# Shaping a nanobody against the strands of YbcJ

A lone tryptophan sits on one strand of YbcJ, with aliphatic side chains and lysines nearby. Our target is this ribosome-associated, S4-like RNA binding protein from Mycoplasmatota, and our binder is a nanobody. Every structure and outcome here comes from a computer prediction of the interface, not from measurement.

Target sequence: MNIEITGEDIKIGQLLKKLGHISTGGRASIFLENHVVKINGSRITTRSTKVKIGDIVWIDEQLIKIISKKE

Starting nanobody: QVQLQESGGGLVQAGGSLRLSCAVSGIIVRYAALYWYRQAPGKQRELVAIIIPSGNTEYADSAKGRFTISRDNTKNTVYLQMDNLKPEDTAVYYCNADKGGVSYWGQGTQVTVSS

The two are predicted to dock like this:
Amino acid sequence: MNIEITGEDIKIGQLLKKLGHISTGGRASIFLENHVVKINGSRITTRSTKVKIGDIVWIDEQLIKIISKKE
Amino acid sequence: QVQLQESGGGLVQAGGSLRLSCAVSGIIVRYAALYWYRQAPGKQRELVAIIIPSGNTEYADSAKGRFTISRDNTKNTVYLQMDNLKPEDTAVYYCNADKGGVSYWGQGTQVTVSS
Repeated sequence: MNIEITGEDIKIGQLLKKLGHISTGGRASIFLENHVVKINGSRITTRSTKVKIGDIVWIDEQLIKIISKKE
Repeated sequence: QVQLQESGGGLVQAGGSLRLSCAVSGIIVRYAALYWYRQAPGKQRELVAIIIPSGNTEYADSAKGRFTISRDNTKNTVYLQMDNLKPEDTAVYYCNADKGGVSYWGQGTQVTVSS
């Protein structure tokens, strides 16, 4: 599934909120502790980790490709 | 107990094709996330392709449209079909799987694409 972002990157906590996995950014750390989230195959646990255009994010059963909204 | 063994690498001319195989034991590929990575000399290892248990796949931009990840659940084997190869595809290709929070890697197979 493709997810469009504005700019060059988005923080993983903001992406989780955009995807509806969390209702507020403050819950991002709890989500990352209880779920395996990977960016380009590397697990991350810090809510401020940046996700860039072209990155592949895996969250549970979802594979996500980050693309530019300017398209 | 988990073992991954890549094969199918070699020397190929630009524009050519190769099919990499990853024989897996200790993990049932149908229920696992399986990855292909590559690492060129002097560069960081990069994700090339992933297949997840549902069968959904994703590819790095450099591979999309040219490479296809697949699996054969009967043979417990994962494949990477590489078409229209370019010199910049030259790298060691690694198969990777996750089980129980632990990442398992094969030894890698060399792919060399000559111009």

Numbering is sequential along each chain, with no antibody scheme, so the tryptophan is target W58. Each round applies one or more substitutions to the incumbent, the best design so far, and compares the two.

## CDR2 and its neighbours

What happens when E58D shortens an acidic side chain in the binder's CDR2 loop? The starting design cannot be placed reliably on the target, so E58 has no known partners. The variant scores below the incumbent. Its placement is also uncertain, leaving no contacts to explain the drop.

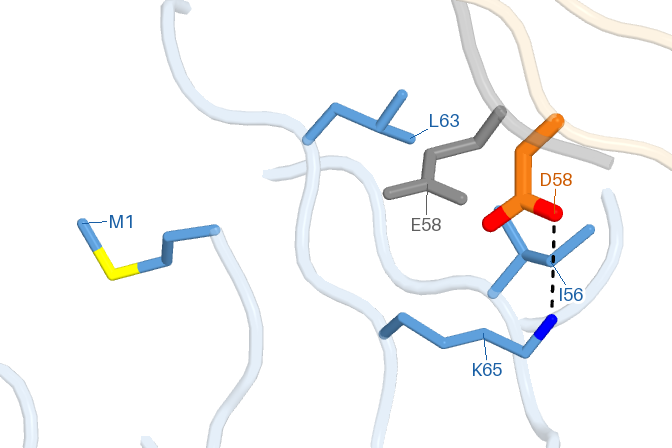
Binder E58D near target I56, L63 and K65, with the old side chain gray, the new one orange and target residues blue. Throughout, dashed lines are the polar contacts of just the one model drawn; the description keeps to bonds found in a majority of the models.

How does A33Y fare, putting an aromatic ring into the binder's CDR1? The alanine has no contacts we can trust. This substitution is predicted to be harmful. The complex remains ill defined, so the cause is unclear.

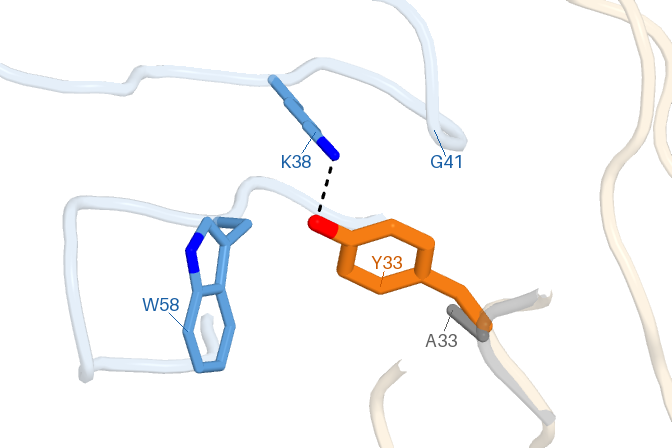
Binder A33Y near target K38, G41 and W58, with the old binder overlaid on the new pose.

What if I52N makes a hydrophobic CDR2 position polar? The partners of binder I52 are likewise unknown. The variant underperforms in silico, and no dependable binding mode emerges.

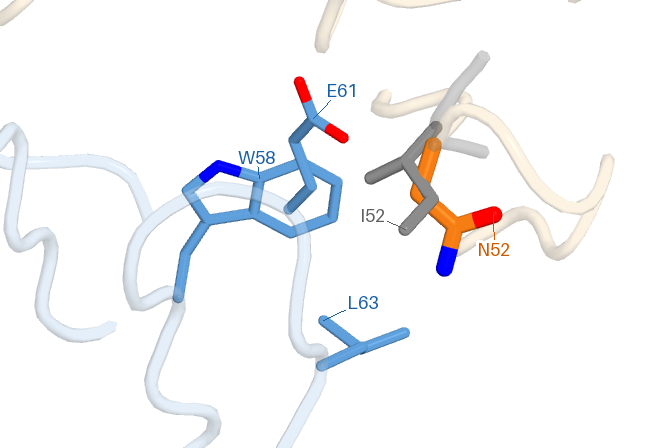
Binder I52N beside target W58, E61 and L63.

And what of I52R, which swaps the same unplaced isoleucine for a long, positive side chain? By the model, this design is less likely to bind. It too lacks a convincing position on the target, and the starting design remains the incumbent.

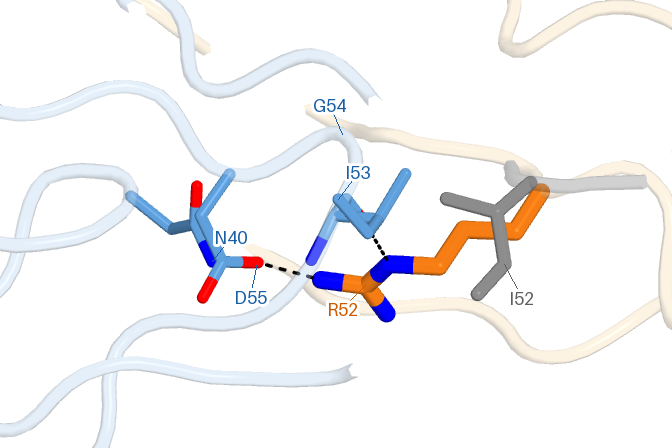
Binder I52R near target N40, I53, G54 and D55, with the old binder overlaid on the new pose.

What comes of pairing N56S in CDR2 with D98E in CDR3? Neither original binder residue has an assignable partner. The pair outperforms the incumbent in silico, and both substitutions are carried forward. The nanobody now has a defined pose, in which its E98 forms a salt bridge with target K38 and its S56 grazes target L63. Glutamate's extra methylene may help it reach the lysine, but this round cannot divide the credit.

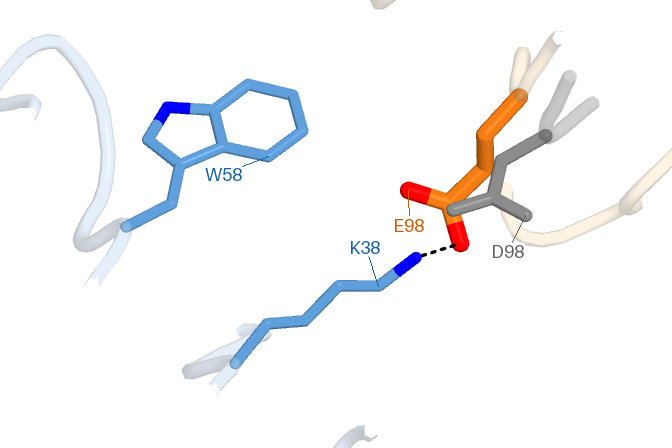
Binder D98E with target K38 and W58.

## The hydrophobic patch and its lysine edge

Does it matter if I52L exchanges one isomer for another? In the new incumbent, binder I52 rests against target W58 and L63. The variant scores far below it, and the pose becomes unreliable. Leucine matches isoleucine in size and greasiness but branches one carbon farther out, which suggests that this patch selects for shape as well as hydrophobicity.

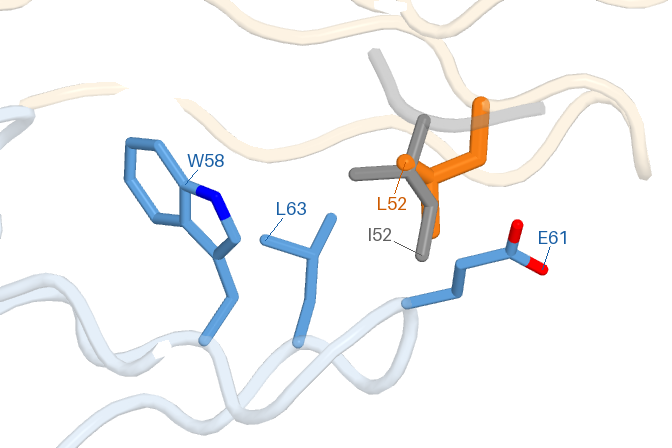
Binder I52L beside target W58, E61 and L63.

What follows when Y59S removes a ring from CDR2? Binder Y59 makes a backbone hydrogen bond to target K65. The substitution is predicted to be harmless, but brings no clear gain and is not kept. Serine preserves the bond, as expected of a contact made by the main chain. A close approach of like charges, binder K64 and target K65, disappears without evident benefit.

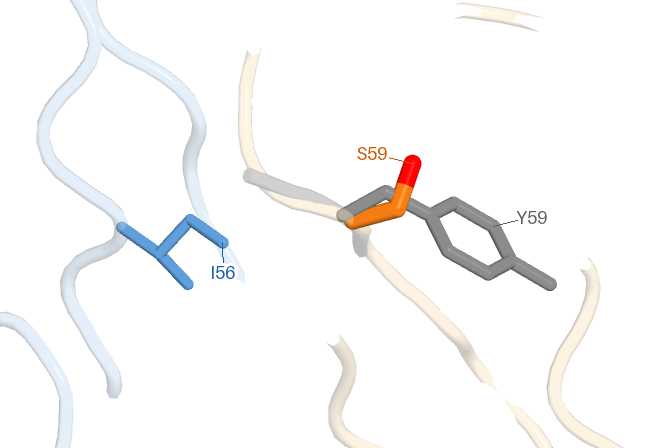
Binder Y59S near target I56.

How do two enlargements, A33L and Y59W, perform together? Binder A33 lies against target W58, while binder Y59 holds its backbone bond to target K65. The combination underperforms in silico and leaves the docking uncertain. Leucine may crowd the target's tryptophan, although either substitution could be responsible.

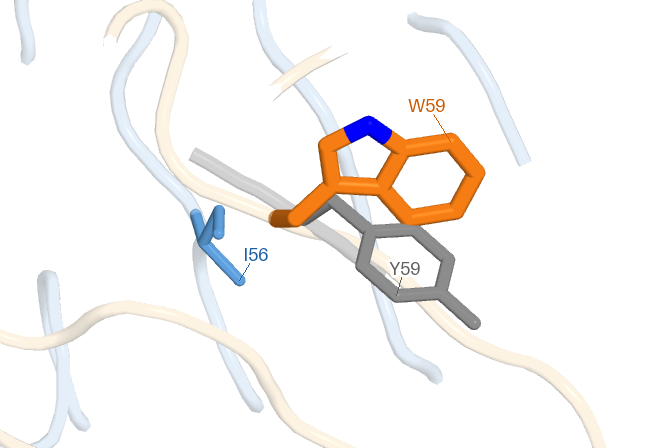
Binder Y59W near target I56.

What does A33I do on its own? It replaces the binder methyl group that touches target W58 with a branched side chain. The result is less likely to bind, by the model, and has no trustworthy pose. Together with the tyrosine and leucine variants, this suggests there is little spare room at binder position 33.

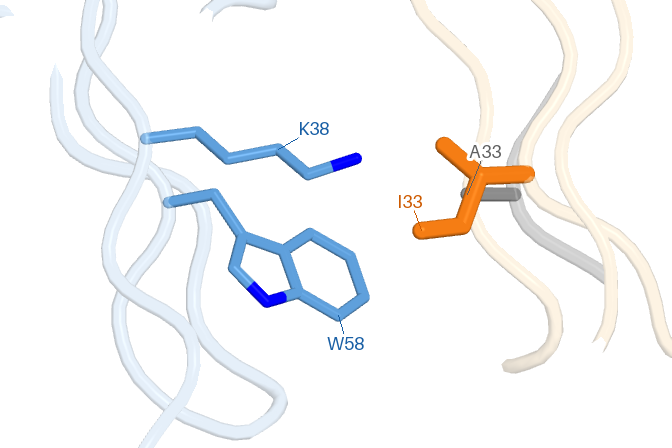
Binder A33I with target K38 and W58.

What is the effect of removing a charge with E58L? Although acidic, binder E58 leans on two hydrophobic target residues, I56 and L63. The substitution is predicted to be very harmful, and the nanobody loses its clear placement. Perhaps glutamate lays its methylenes on the patch while its charged tip stays in water near target K65, a dual role that leucine cannot fill.

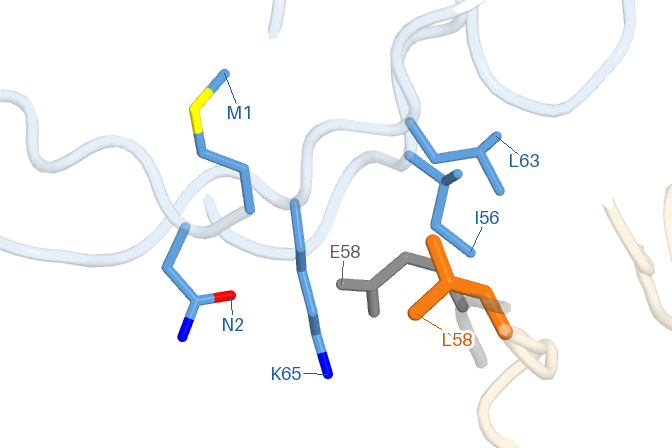
Binder E58L among target M1, N2, I56, L63 and K65.

How about E58Y, which offers both a nonpolar ring and a polar tip? The glutamate it replaces is the same one lying across target I56 and L63. This variant falls far below the incumbent in silico, with no reliable contacts to inspect. Since aspartate, leucine and tyrosine all lose ground, glutamate's combination of reach, flexibility and charge may be what matters.

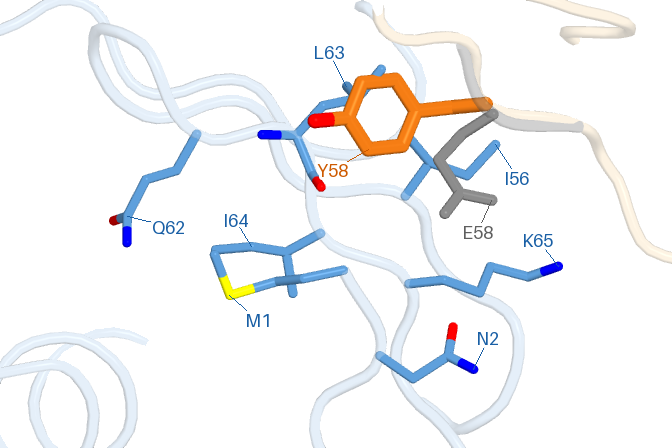
Binder E58Y near target I56, L63 and K65, with the variant overlaid on the earlier design's pose.

What changes when Y59K adds a positive charge to the binder? The tyrosine's contact is its backbone hydrogen bond to target K65. The variant scores about level with the incumbent, which stays in place. As with serine, the bond survives and binder K64 no longer sits close to target K65. The ring at binder position 59 appears dispensable.

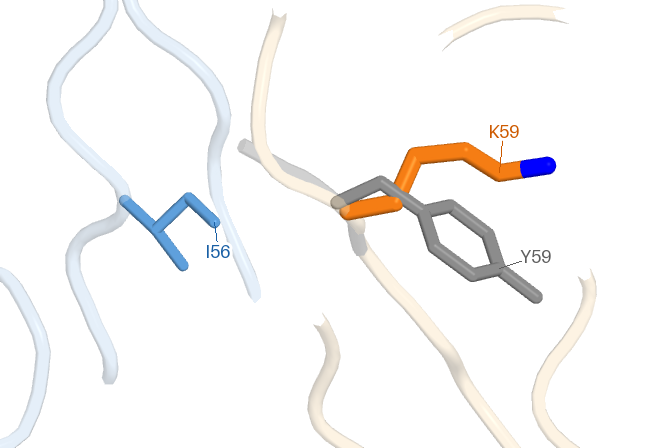
Binder Y59K near target I56.

## CDR1 and the surroundings of the tryptophan

What happens when I28A trims a CDR1 side chain? Binder I28 makes no consistent contact with the target. The substitution is predicted to be helpful and joins the incumbent. Alanine has no regular partner either, so contacts do not explain the gain. An effect on the loop's shape is one possibility.

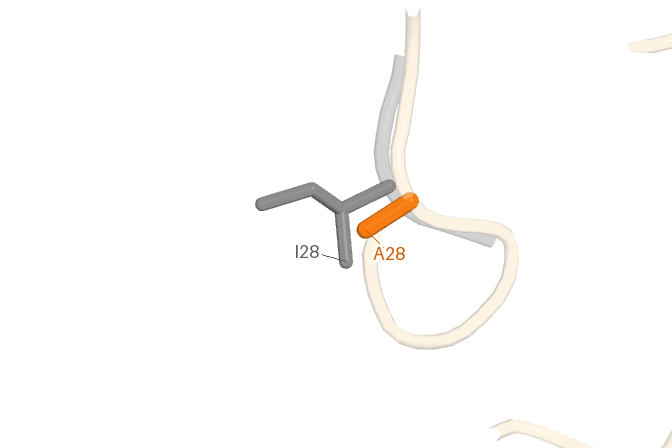
Binder I28A, with no target residue close enough to be drawn.

How does I52L behave now that the binder carries A28? Its I52 still sits against target W58 and L63. The variant underperforms by a wide margin in silico, and again cannot be placed with confidence. The same result in two backgrounds strengthens the inference that isoleucine's branching suits this surface.

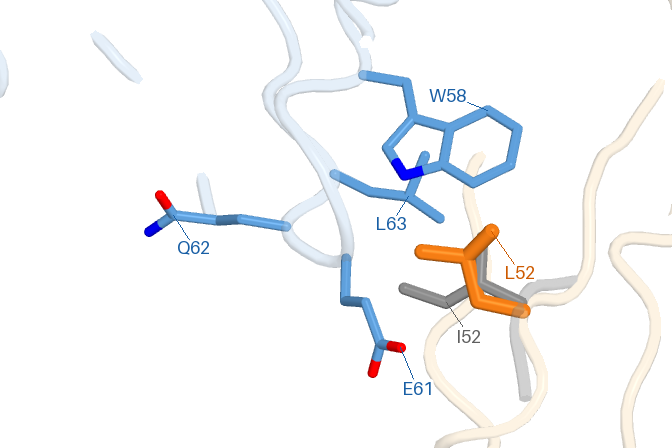
Binder I52L with target W58, E61, Q62 and L63.

What does Y35Q do by exchanging a CDR1 ring for a flexible amide? Binder Y35 forms a hydrogen bond with target K38. The variant is more likely to bind, by the model, and becomes the incumbent. Q35 gives up that bond and only brushes target G41, but binder I50 and E98 both gain packing against target W58. Removing the ring may let these neighbours settle around the tryptophan, which could be worth more than the lost bond.

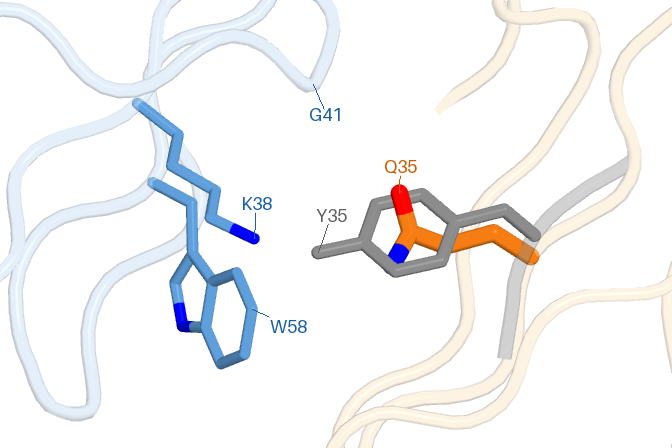
Binder Y35Q with target K38, G41 and W58.

What if E98D restores the original CDR3 aspartate? Binder E98 has a salt bridge to target K38 and also lies against target W58. The reversion scores below the incumbent, so glutamate stays. Aspartate retains both interactions, and the contacts alone do not explain the difference; the longer side chain may make them with better geometry. This round isolates a predicted benefit of E98, at least in the present background.

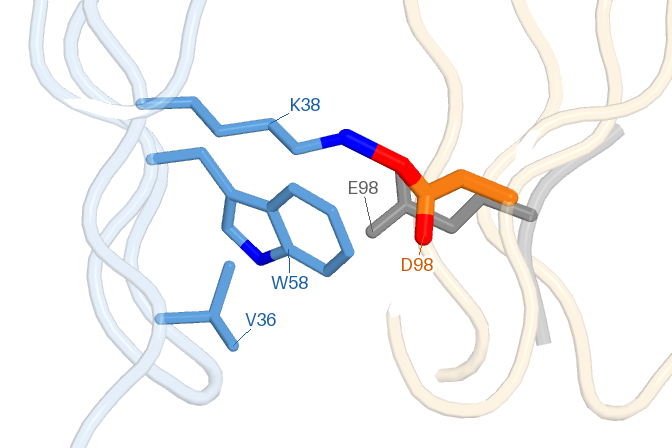
Binder E98D near target V36, K38 and W58.

## CDR2 along the target's L63 strand

How do I50M and E58Q fare as a pair? Binder I50 contacts target W58 and L63, while binder E58 now lies along target I56, L63 and K65. Together the substitutions are predicted to be strongly harmful, and neither is kept. Yet both new residues retain those partners, and Q58 adds packing against target I64 and a hydrogen bond to the backbone of target M1. More contacts need not mean a better design. The lost charge or methionine's greater flexibility could be the cost, but the two cannot be separated here.

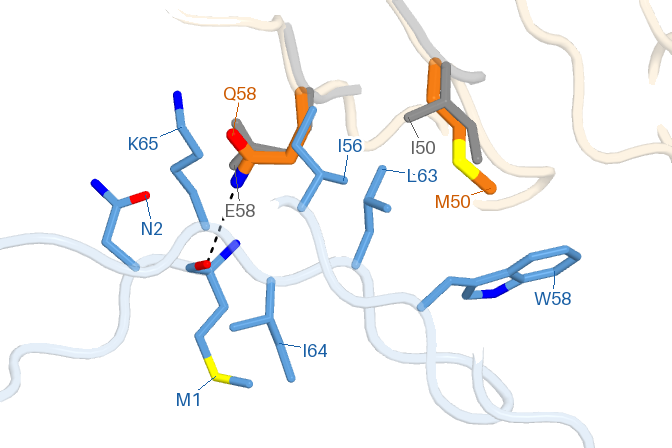
Binder I50M and E58Q among target M1, I56, W58, L63, I64 and K65.

What results when T57Y places a large ring in CDR2? Binder T57 makes only glancing contact with target L63. The variant outperforms the incumbent in silico and replaces it. Tyrosine touches L63 just as lightly, so the contacts offer no explanation. It might steady the stretch of CDR2 that presents binder E58 and Y59.

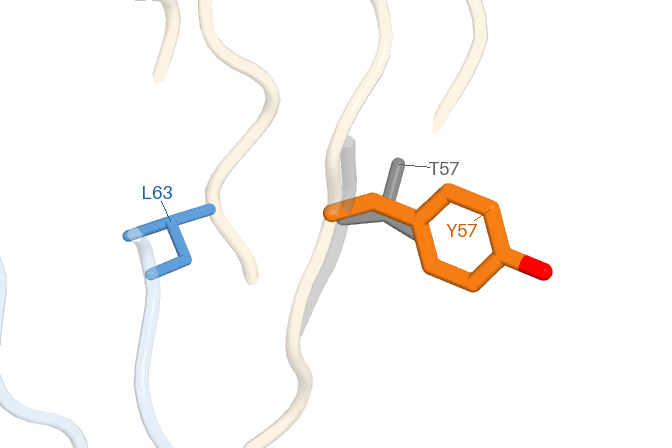
Binder T57Y beside target L63.

## The whole interface

The best design carries I28A, Y35Q, N56S, T57Y and D98E. It scores far above the start, and its interface is predicted with confidence.

Final nanobody: QVQLQESGGGLVQAGGSLRLSCAVSGIAVRYAALQWYRQAPGKQRELVAIIIPSGSYEYADSAKGRFTISRDNTKNTVYLQMDNLKPEDTAVYYCNAEKGGVSYWGQGTQVTVSS

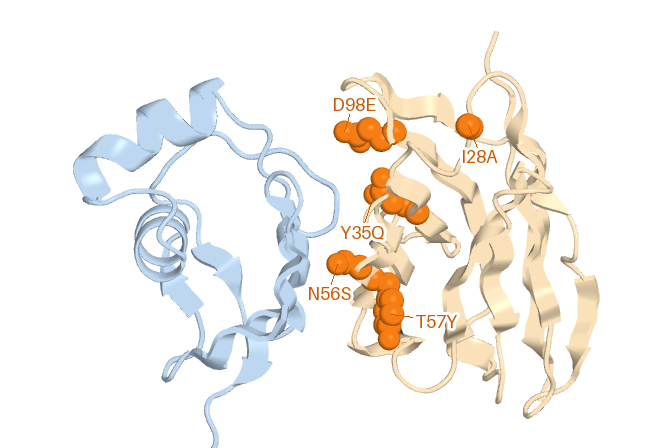
The final complex, with the target pale blue, the binder pale orange and side chains that differ from the start shown as orange spheres.

The predictions favor a closely fitted hydrophobic surface over target W58 and L63. On the binder, that means a small alanine at 33 against the tryptophan, and isoleucines at 50 and 52 touching both residues. The evidence is strongest for I52, since I50 is never varied alone. Binder framework residue L47 extends the surface to target N40 and I56, though its importance is untested.

Around this core, the model prefers long acidic side chains: binder E98 to pair with target K38 and lean on target W58, and binder E58 to lie across target I56, L63 and K65. Target K65 also takes a salt bridge from binder D61, another untested position, and a hydrogen bond from the backbone of binder residue 59, where tyrosine, serine and lysine serve about equally. Elsewhere on the binder, the predictions favor glutamine at 35, alanine at 28 and tyrosine at 57, despite little or no direct contact. The contribution of binder S56 is unresolved.

The computed results argue against adding bulk at binder position 33, replacing I52 even with leucine, shortening E98, or trading E58 for a shorter acid or a hydrophobic side chain.